Fitting a nanobody to the helices of a DUF465 protein

A glutamate sits between two arginines on one helix of our target, a negative charge with a positive neighbour about a turn away on either side. Leucines and glutamines make up much of the surrounding surface. The target is a DUF465 domain-containing protein from Hyphomonadaceae, and the binder is a nanobody of 113 residues.

The target sequence: MDGTHFDFDETTRQLQARLDQLEAEHRLLDEQVTAQQMAGADMITLQRLKREKLRLKDEISRVRGLIRPDIIA

The starting nanobody: QVQLQESGGGLVQAGGSLRLSCAASGNTGIIFRMGWYRQAPGKEREFVAAIYRLGRTEYADSVKGRFTISRDNAKNTVYLQMNSLKPEDTAVYYCASNEGDYWGQGTQVTVSS

Here is the predicted structure of the unmutated complex.
């Protein structure tokens, strides 16, 4: 999936926008986990939400790694 | 659980437009992603589009630029606006929550030339 063009400035802007969205989604999902825990949700439901939260954290780490070499160029 | 009800399918001419709806009910507080999938007879079900709670979207390459997914959080409803329809878009379209945890019954879309 090569939706981005290889301009360093554009690539960095696109990656930063993606990172900002992922971090916002991670924060919202953390709130969902907390709300469902307080509501007494079953273990399978909580496990699904927590698994998605972990997947987001992994993707955030990956995107941050892609930004670091390009931030200064 | 979660129940999903699709609507809006039908017969449409090539080049035309159609809007699908998927209403979610039940324990919707567990939903973080809603998606559309489609399956033509004899083919594998394929991903079409998805939307996350904060509005991030994903699209299959075959529909980018022609289909738009959107949501109305107040109604727990997701929409798929399908423009510039082609005969290749003919399929049963299914709504799914999260990554396929719950599925609707499907709605038929037929695109005639």

Every structure and binding effect here is computed, so however plausible it looks, none of it has been measured. Residues are numbered sequentially along each chain, without an antibody numbering scheme, and CDR1, CDR2 and CDR3 are the nanobody's three binding loops. Each round makes one or more swaps in the incumbent, the best design so far. The first incumbent is the starting nanobody, which the prediction cannot place reliably on the target.

Round 1. How does Y52V, in CDR2, affect binding? Result: Unfavourably, as predicted binding suffers. The swap trades the binder's large aromatic Tyr52 for a small, branched valine. Neither version has a dependable position on the target, so contacts cannot explain the difference. The tyrosine stays.

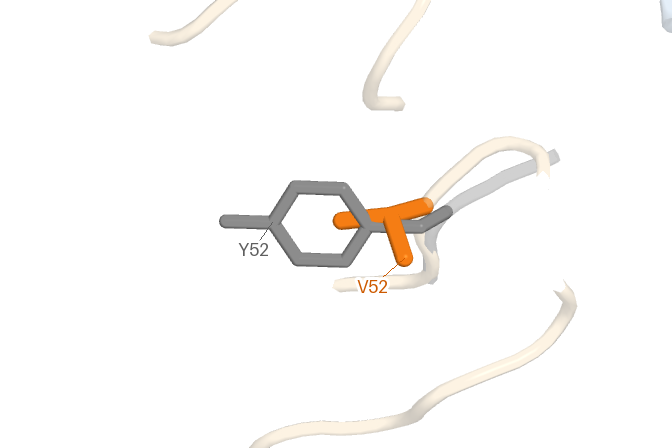
Y52V, with the old binder laid onto the new pose, the old side chain gray and the new one orange; target residues are blue in close-ups, but none is near enough to draw here. Dashes in these pictures mark polar contacts in a single prediction; the text counts only contacts that most of the models share.

Round 2. Which binds more tightly, the G29S variant or the incumbent? Result: The incumbent, according to the prediction. Serine adds a small hydroxyl-bearing side chain to CDR1, where Gly29 has none. The nanobody still finds no clear place to sit, and the swap is dropped.

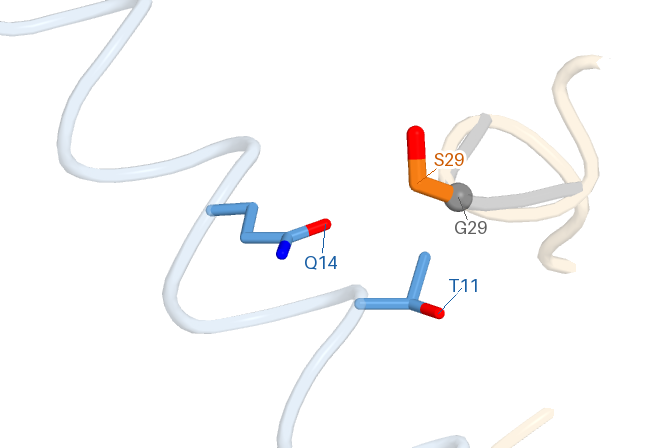
G29S near target Thr11 and Gln14, with the old binder laid onto the new pose.

Round 3. Should F32E be avoided? Result: Yes, predicted binding drops. An oily ring in CDR1 gives way to a negative charge. That may remove a useful hydrophobic surface, but with neither complex well defined, this is only a guess. The binder keeps Phe32.

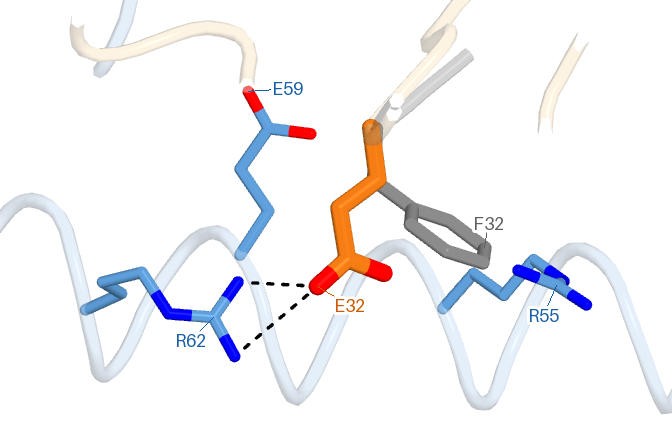
F32E near target Arg55, Glu59 and Arg62, with the old binder laid onto the new pose.

Round 4. Does D101Q weaken the interaction? Result: Yes, the modelled interaction weakens. Glutamine is longer than the binder's Asp101, in CDR3, and lacks its charge. The placement is too uncertain to say which difference matters, and the aspartate remains.

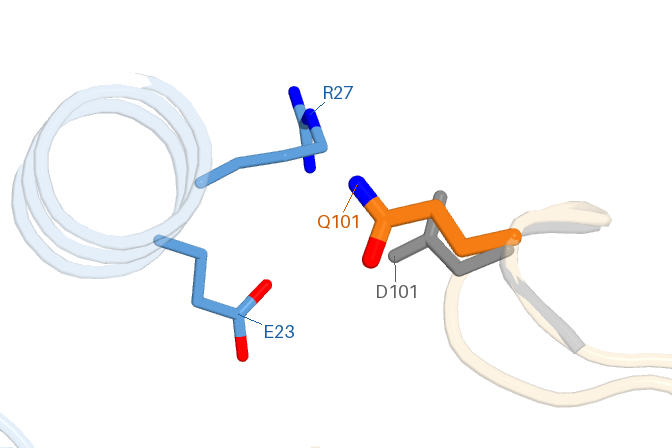
D101Q near target Glu23 and Arg27, with the old binder laid onto the new pose.

Round 5. Is E99W likely to improve, impair or maintain binding? Result: It is predicted to impair it. Tryptophan offers CDR3 a broad aromatic surface in place of an acid, yet no trustworthy arrangement emerges to interpret. The incumbent stands.

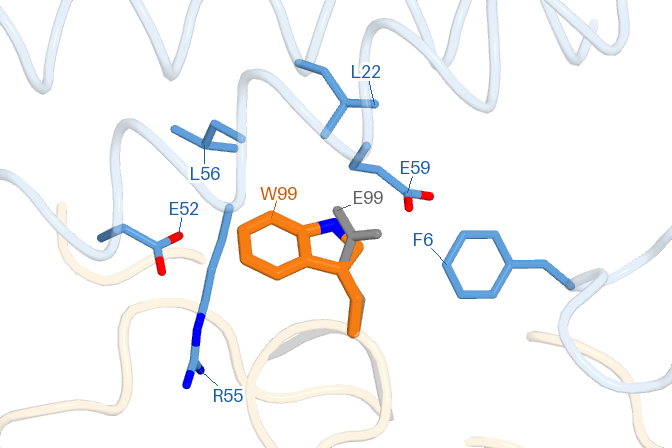
E99W near target Phe6, Leu22, Glu52, Arg55, Leu56 and Glu59, with the old binder laid onto the new pose.

Round 6. Would I30T be worth keeping? Result: No, computed binding declines with it. Threonine branches like the binder's Ile30, in CDR1, but is smaller and more polar. Again there are no reliable contacts to compare, and the isoleucine is retained.

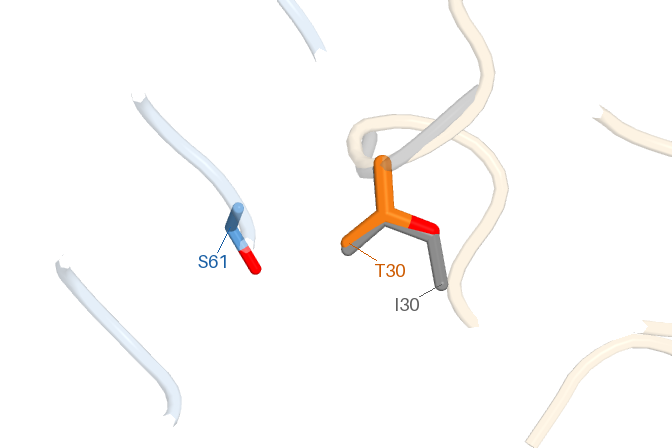
I30T near target Ser61, with the old binder laid onto the new pose.

Round 7. What is the effect of G29A on binding? Result: Favourable, as predicted binding improves. The nanobody now takes a well-defined position, with its Ala29 making a backbone hydrogen bond to target Gln32. A methyl group cannot form that bond itself, so it may act by steadying CDR1. Serine also restricts the backbone and did not help in round 2, however, so stiffness alone is an incomplete explanation. The Ala29 design becomes the incumbent.

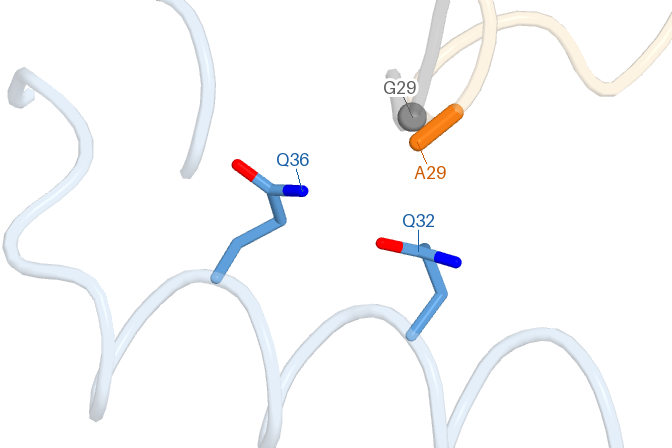
G29A with target Gln32 and Gln36.

Round 8. Which holds the target more tightly, the R53P variant or the incumbent? Result: Neither, as they look about equivalent in the prediction. In CDR2, arginine and proline both rest against target Leu28, which suggests that this contact needs only some hydrocarbon. Elsewhere, binder Tyr52, Arg56 and Asn98 gain packing against target Glu25, Leu22 and Glu52 respectively, while binder Ile30 loses target Gln36 and binder Phe32 loses target Glu52. The gains and losses may cancel, and the swap is not adopted.

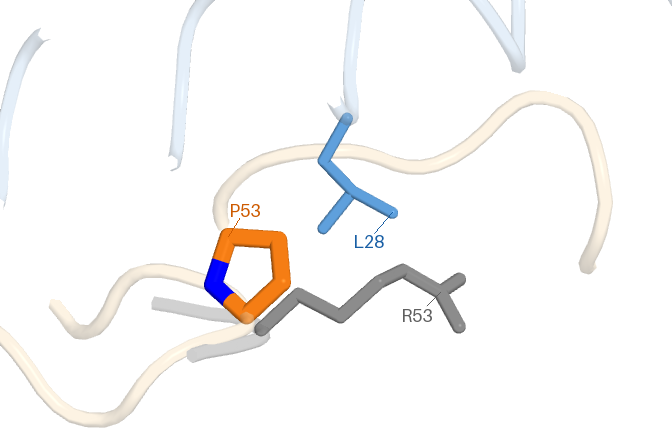
R53P with target Leu28.

Round 9. Should F32R be avoided? Result: Yes, predicted binding drops sharply. In the incumbent, Phe32 lies against target Leu49 and Glu52. Arginine might seem a good partner for that glutamate, but the variant loses its defined position altogether. A flexible, charged chain is probably a poor substitute for a ring covering a leucine. Phe32 stays.

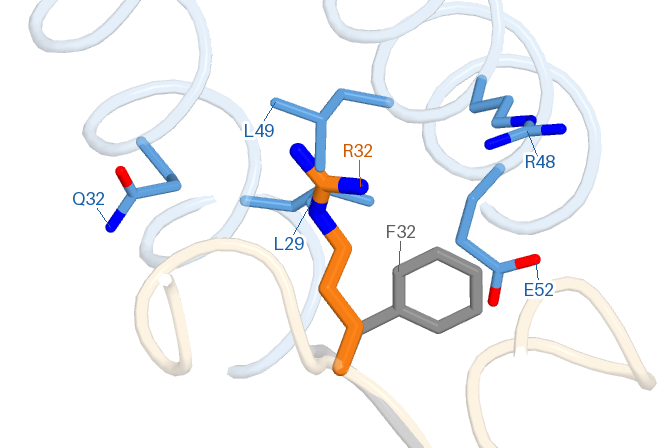
F32R laid onto the earlier pose, with target Leu29, Gln32, Arg48, Leu49 and Glu52.

Round 10. Does Y102W weaken the interaction? Result: No, the modelled interaction is essentially unaffected. The binder's Tyr102, in CDR3, only grazes target Arg48, and tryptophan does the same. Binder Glu99 picks up packing against target Arg55 without an evident benefit. Position 102 seems too peripheral for a larger ring to matter, and the incumbent is unchanged.

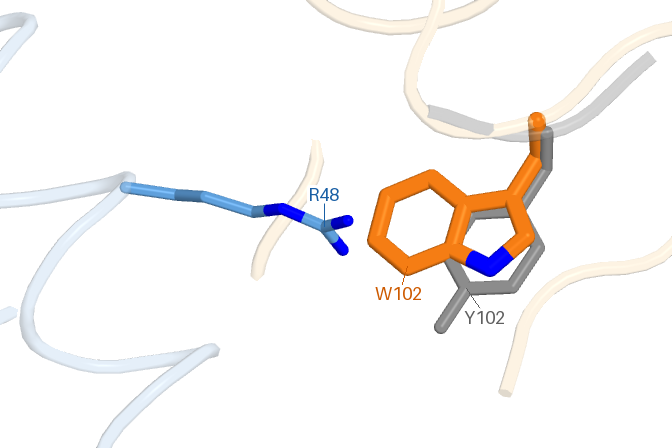
Y102W with target Arg48.

Round 11. Does D101T improve, impair or maintain binding? Result: It is expected to impair it severely. The binder's Asp101 lies against target Arg48 and forms a salt bridge with it, a close pairing of opposite charges. Neutral threonine cannot supply that pairing, which plausibly explains why the complex is no longer predicted with confidence. The aspartate is kept.

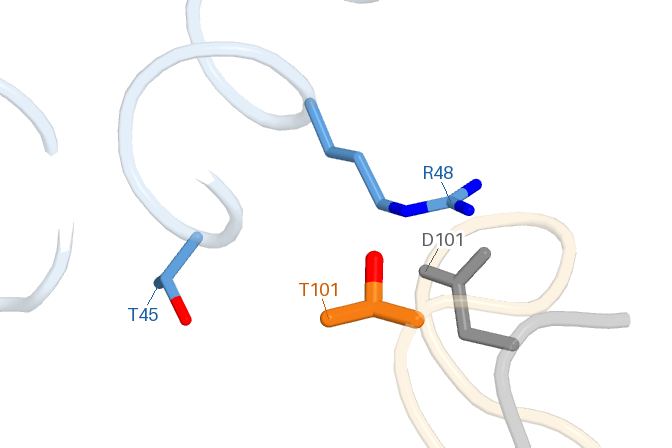
D101T with target Thr45 and Arg48.

Round 12. Would A29S/Y52W/L54G be worth keeping? Result: No, computed binding declines steeply. In the incumbent, Ala29 has its backbone bond to target Gln32, Tyr52 brushes target Glu25 and Glu52, and Leu54 nestles against target Ala24, Glu25 and Leu28. The variant has no reliable placement and is discarded. Glycine removes the leucine's packing surface and tryptophan adds bulk, but this round cannot divide the blame among three swaps.

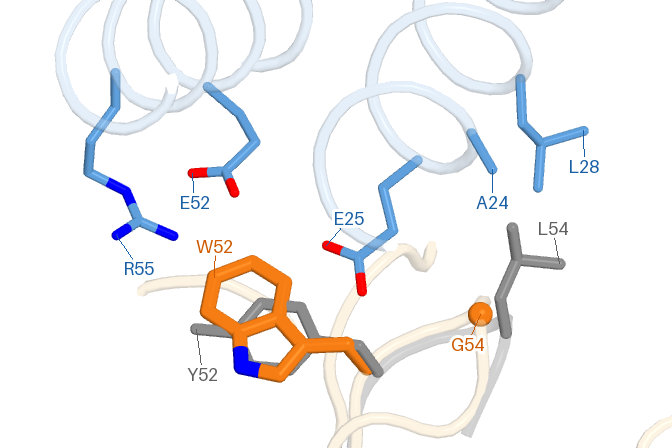
Y52W and L54G laid onto the earlier pose, with target Ala24, Glu25, Leu28, Glu52 and Arg55.

Round 13. How does F32N/R53M/D101E affect binding? Result: Very unfavourably, as predicted binding suffers badly. All three loops change, at residues that touch the target: binder Phe32 meets target Leu49 and Glu52, binder Arg53 meets target Leu28, and binder Asp101 pairs with target Arg48. Afterwards the docking is uncertain. Losing the ring is a reasonable suspect given round 9, though methionine or the longer acid could also contribute. None is carried forward.

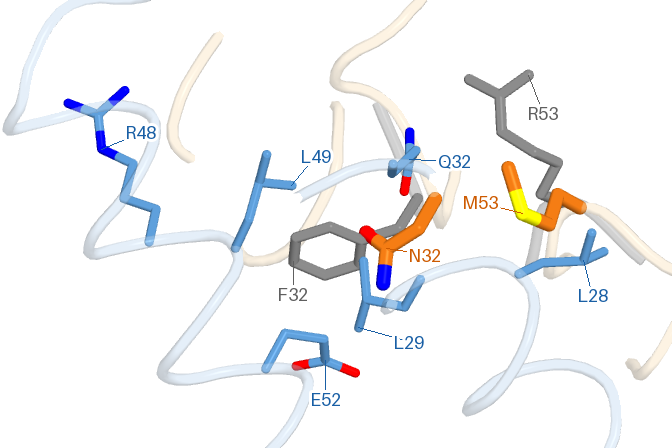
F32N and R53M with target Leu28, Leu29, Gln32, Arg48, Leu49 and Glu52.

Round 14. Which binds more tightly, the variant with Y52W alone or the incumbent? Result: The incumbent, by a wide predicted margin. The binder's Tyr52 only skims target Glu25 and Glu52, yet tryptophan there leaves the nanobody without a settled position. A bigger, mostly nonpolar ring may fit poorly beside two acids. The swap is rejected, and since it could account for round 12 by itself, the effect of L54G remains unknown.

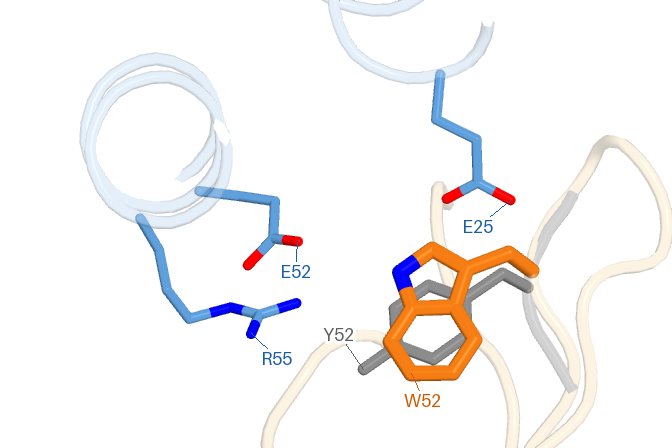
Y52W with target Glu25, Glu52 and Arg55.

Round 15. Should A29S/R53P/E99R be avoided? Result: No, it gives predicted binding a large boost. Binder Ser29 keeps the backbone bond to target Gln32 and adds a hydrogen bond to target Gln36, while binder Pro53 takes over the contact with target Leu28. Binder Tyr52 and Arg56 gain packing against target Glu25 and Leu22 respectively, and binder Ile30 loses its contact with Gln36.

At binder position 99 the charge reverses. Glu99 forms a salt bridge with target Arg55 but sits near the like charge of target Glu52. Arg99 bridges to Glu52 instead and lies against Arg55, a like-charge contact that arginines can tolerate because their flat ends can stack. It is tempting to credit this reversal, since proline alone was neutral and serine hurt the starting design, but E99R is not tested by itself. All three swaps enter the new incumbent.

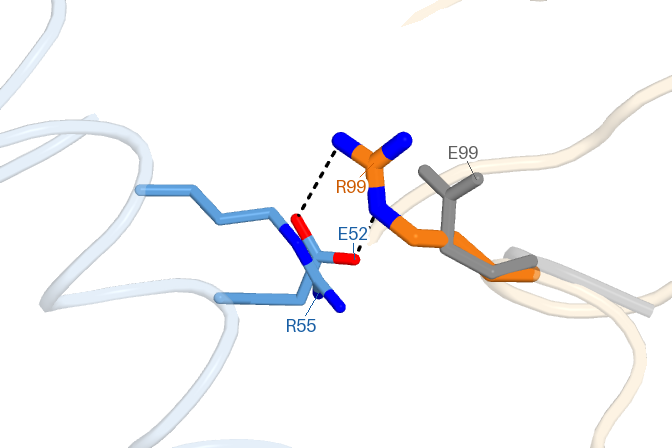
E99R with target Glu52 and Arg55.

Round 16. Does G55H weaken the interaction? Result: Yes, the modelled interaction weakens greatly. The binder's Gly55, in CDR2, makes only glancing contact with target Gln21, and with histidine the complex loses its definition. So slight a contact explains little. There may be no room for a ring, or the loop may need a backbone shape that comes easily only to glycine. Gly55 stays.

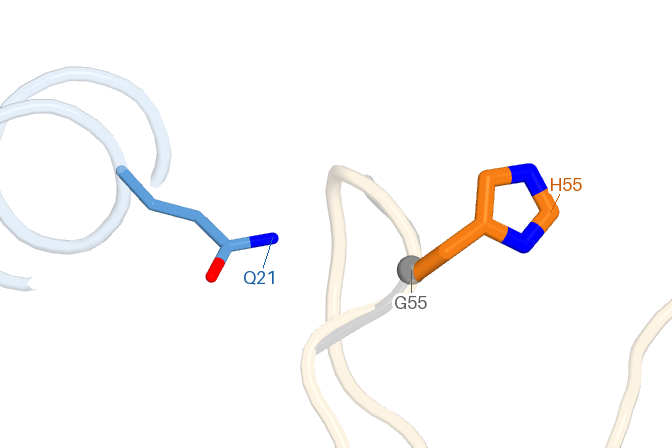
G55H laid onto the earlier pose, with target Gln21.

Round 17. Is Y52K likely to improve, impair or maintain binding? Result: It is predicted to improve it. Where binder Tyr52 simply leans on target Glu25, Lys52 forms salt bridges with both Glu25 and Glu52 of the target. CDR1 also gains contacts, with Ile30 meeting target Gln36 and Phe32 meeting target Leu49. A slender chain with a positive tip appears to suit this acidic spot, offering something neither valine nor tryptophan could. Lys52 joins the incumbent.

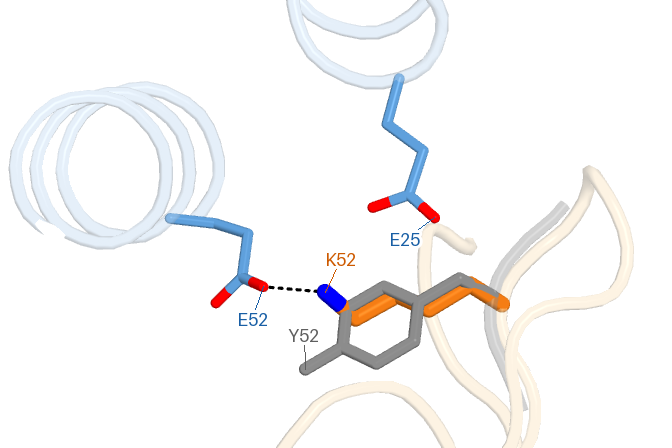
Y52K with target Glu25 and Glu52.

Round 18. Would F32S be worth keeping? Result: No, computed binding falls a long way. The binder's Phe32 now spans target Leu29, Leu49 and Glu52, and with serine the nanobody cannot be placed with any assurance. A small polar side chain presumably leaves the leucines uncovered, in keeping with the poor showing of every polar or charged replacement here. The phenylalanine remains.

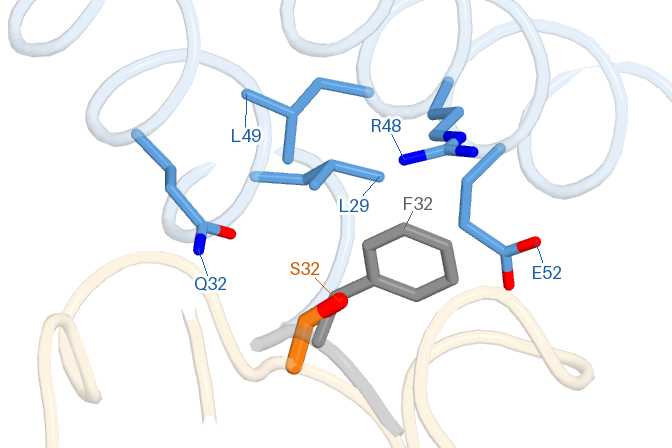
F32S laid onto the earlier pose, with target Leu29, Gln32, Arg48, Leu49 and Glu52.

The best design overall comes from round 17 and differs from the start by G29S/Y52K/R53P/E99R. It has a confidently modelled interface and is predicted to bind far better than the starting nanobody.

The final sequence: QVQLQESGGGLVQAGGSLRLSCAASGNTSIIFRMGWYRQAPGKEREFVAAIKPLGRTEYADSVKGRFTISRDNAKNTVYLQMNSLKPEDTAVYYCASNRGDYWGQGTQVTVSS

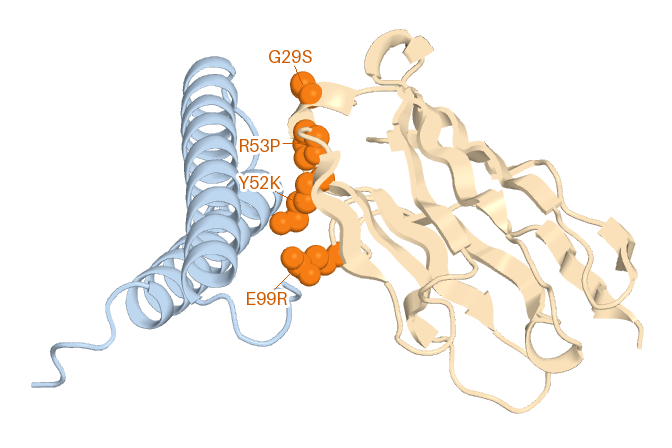
The whole final complex, with the target pale blue, the binder pale orange and the side chains that differ from the start as orange spheres.

So what does this target want from a binder? The predictions favour hydrophobic cover for its leucines. Binder Phe32 lies over target Leu29 and Leu49, while binder Pro53 and Leu54 share target Leu28, although arginine serves about as well at position 53. The target's glutamines take hydrogen bonds from CDR1: binder Ser29 and Ile31 make backbone bonds with Gln32, and Ser29 also reaches Gln36. Between them, binder Ile30 rests against target Gln36 and Thr45. At binder position 29, alanine helps on its own, whereas serine succeeds only in company.

The predictions also favour matched charges. The target's Glu25 and Glu52 are met by long, positive side chains, with binder Lys52 bridging both, Arg56 pairing with Glu25 and Arg99 pairing with Glu52. Of these, only the lysine's benefit is shown by a single swap. Target Arg48 is best served, among the residues tried, by aspartate at binder position 101.

The changes to avoid, on these predictions, are polar or charged replacements for the binder's Phe32, loss of the acid at 101, valine or tryptophan at 52, and histidine in place of Gly55. A light contact is no promise of spare room on this target: binder position 102 accepts a larger side chain, while added bulk at 52 or 55 costs a great deal of predicted binding.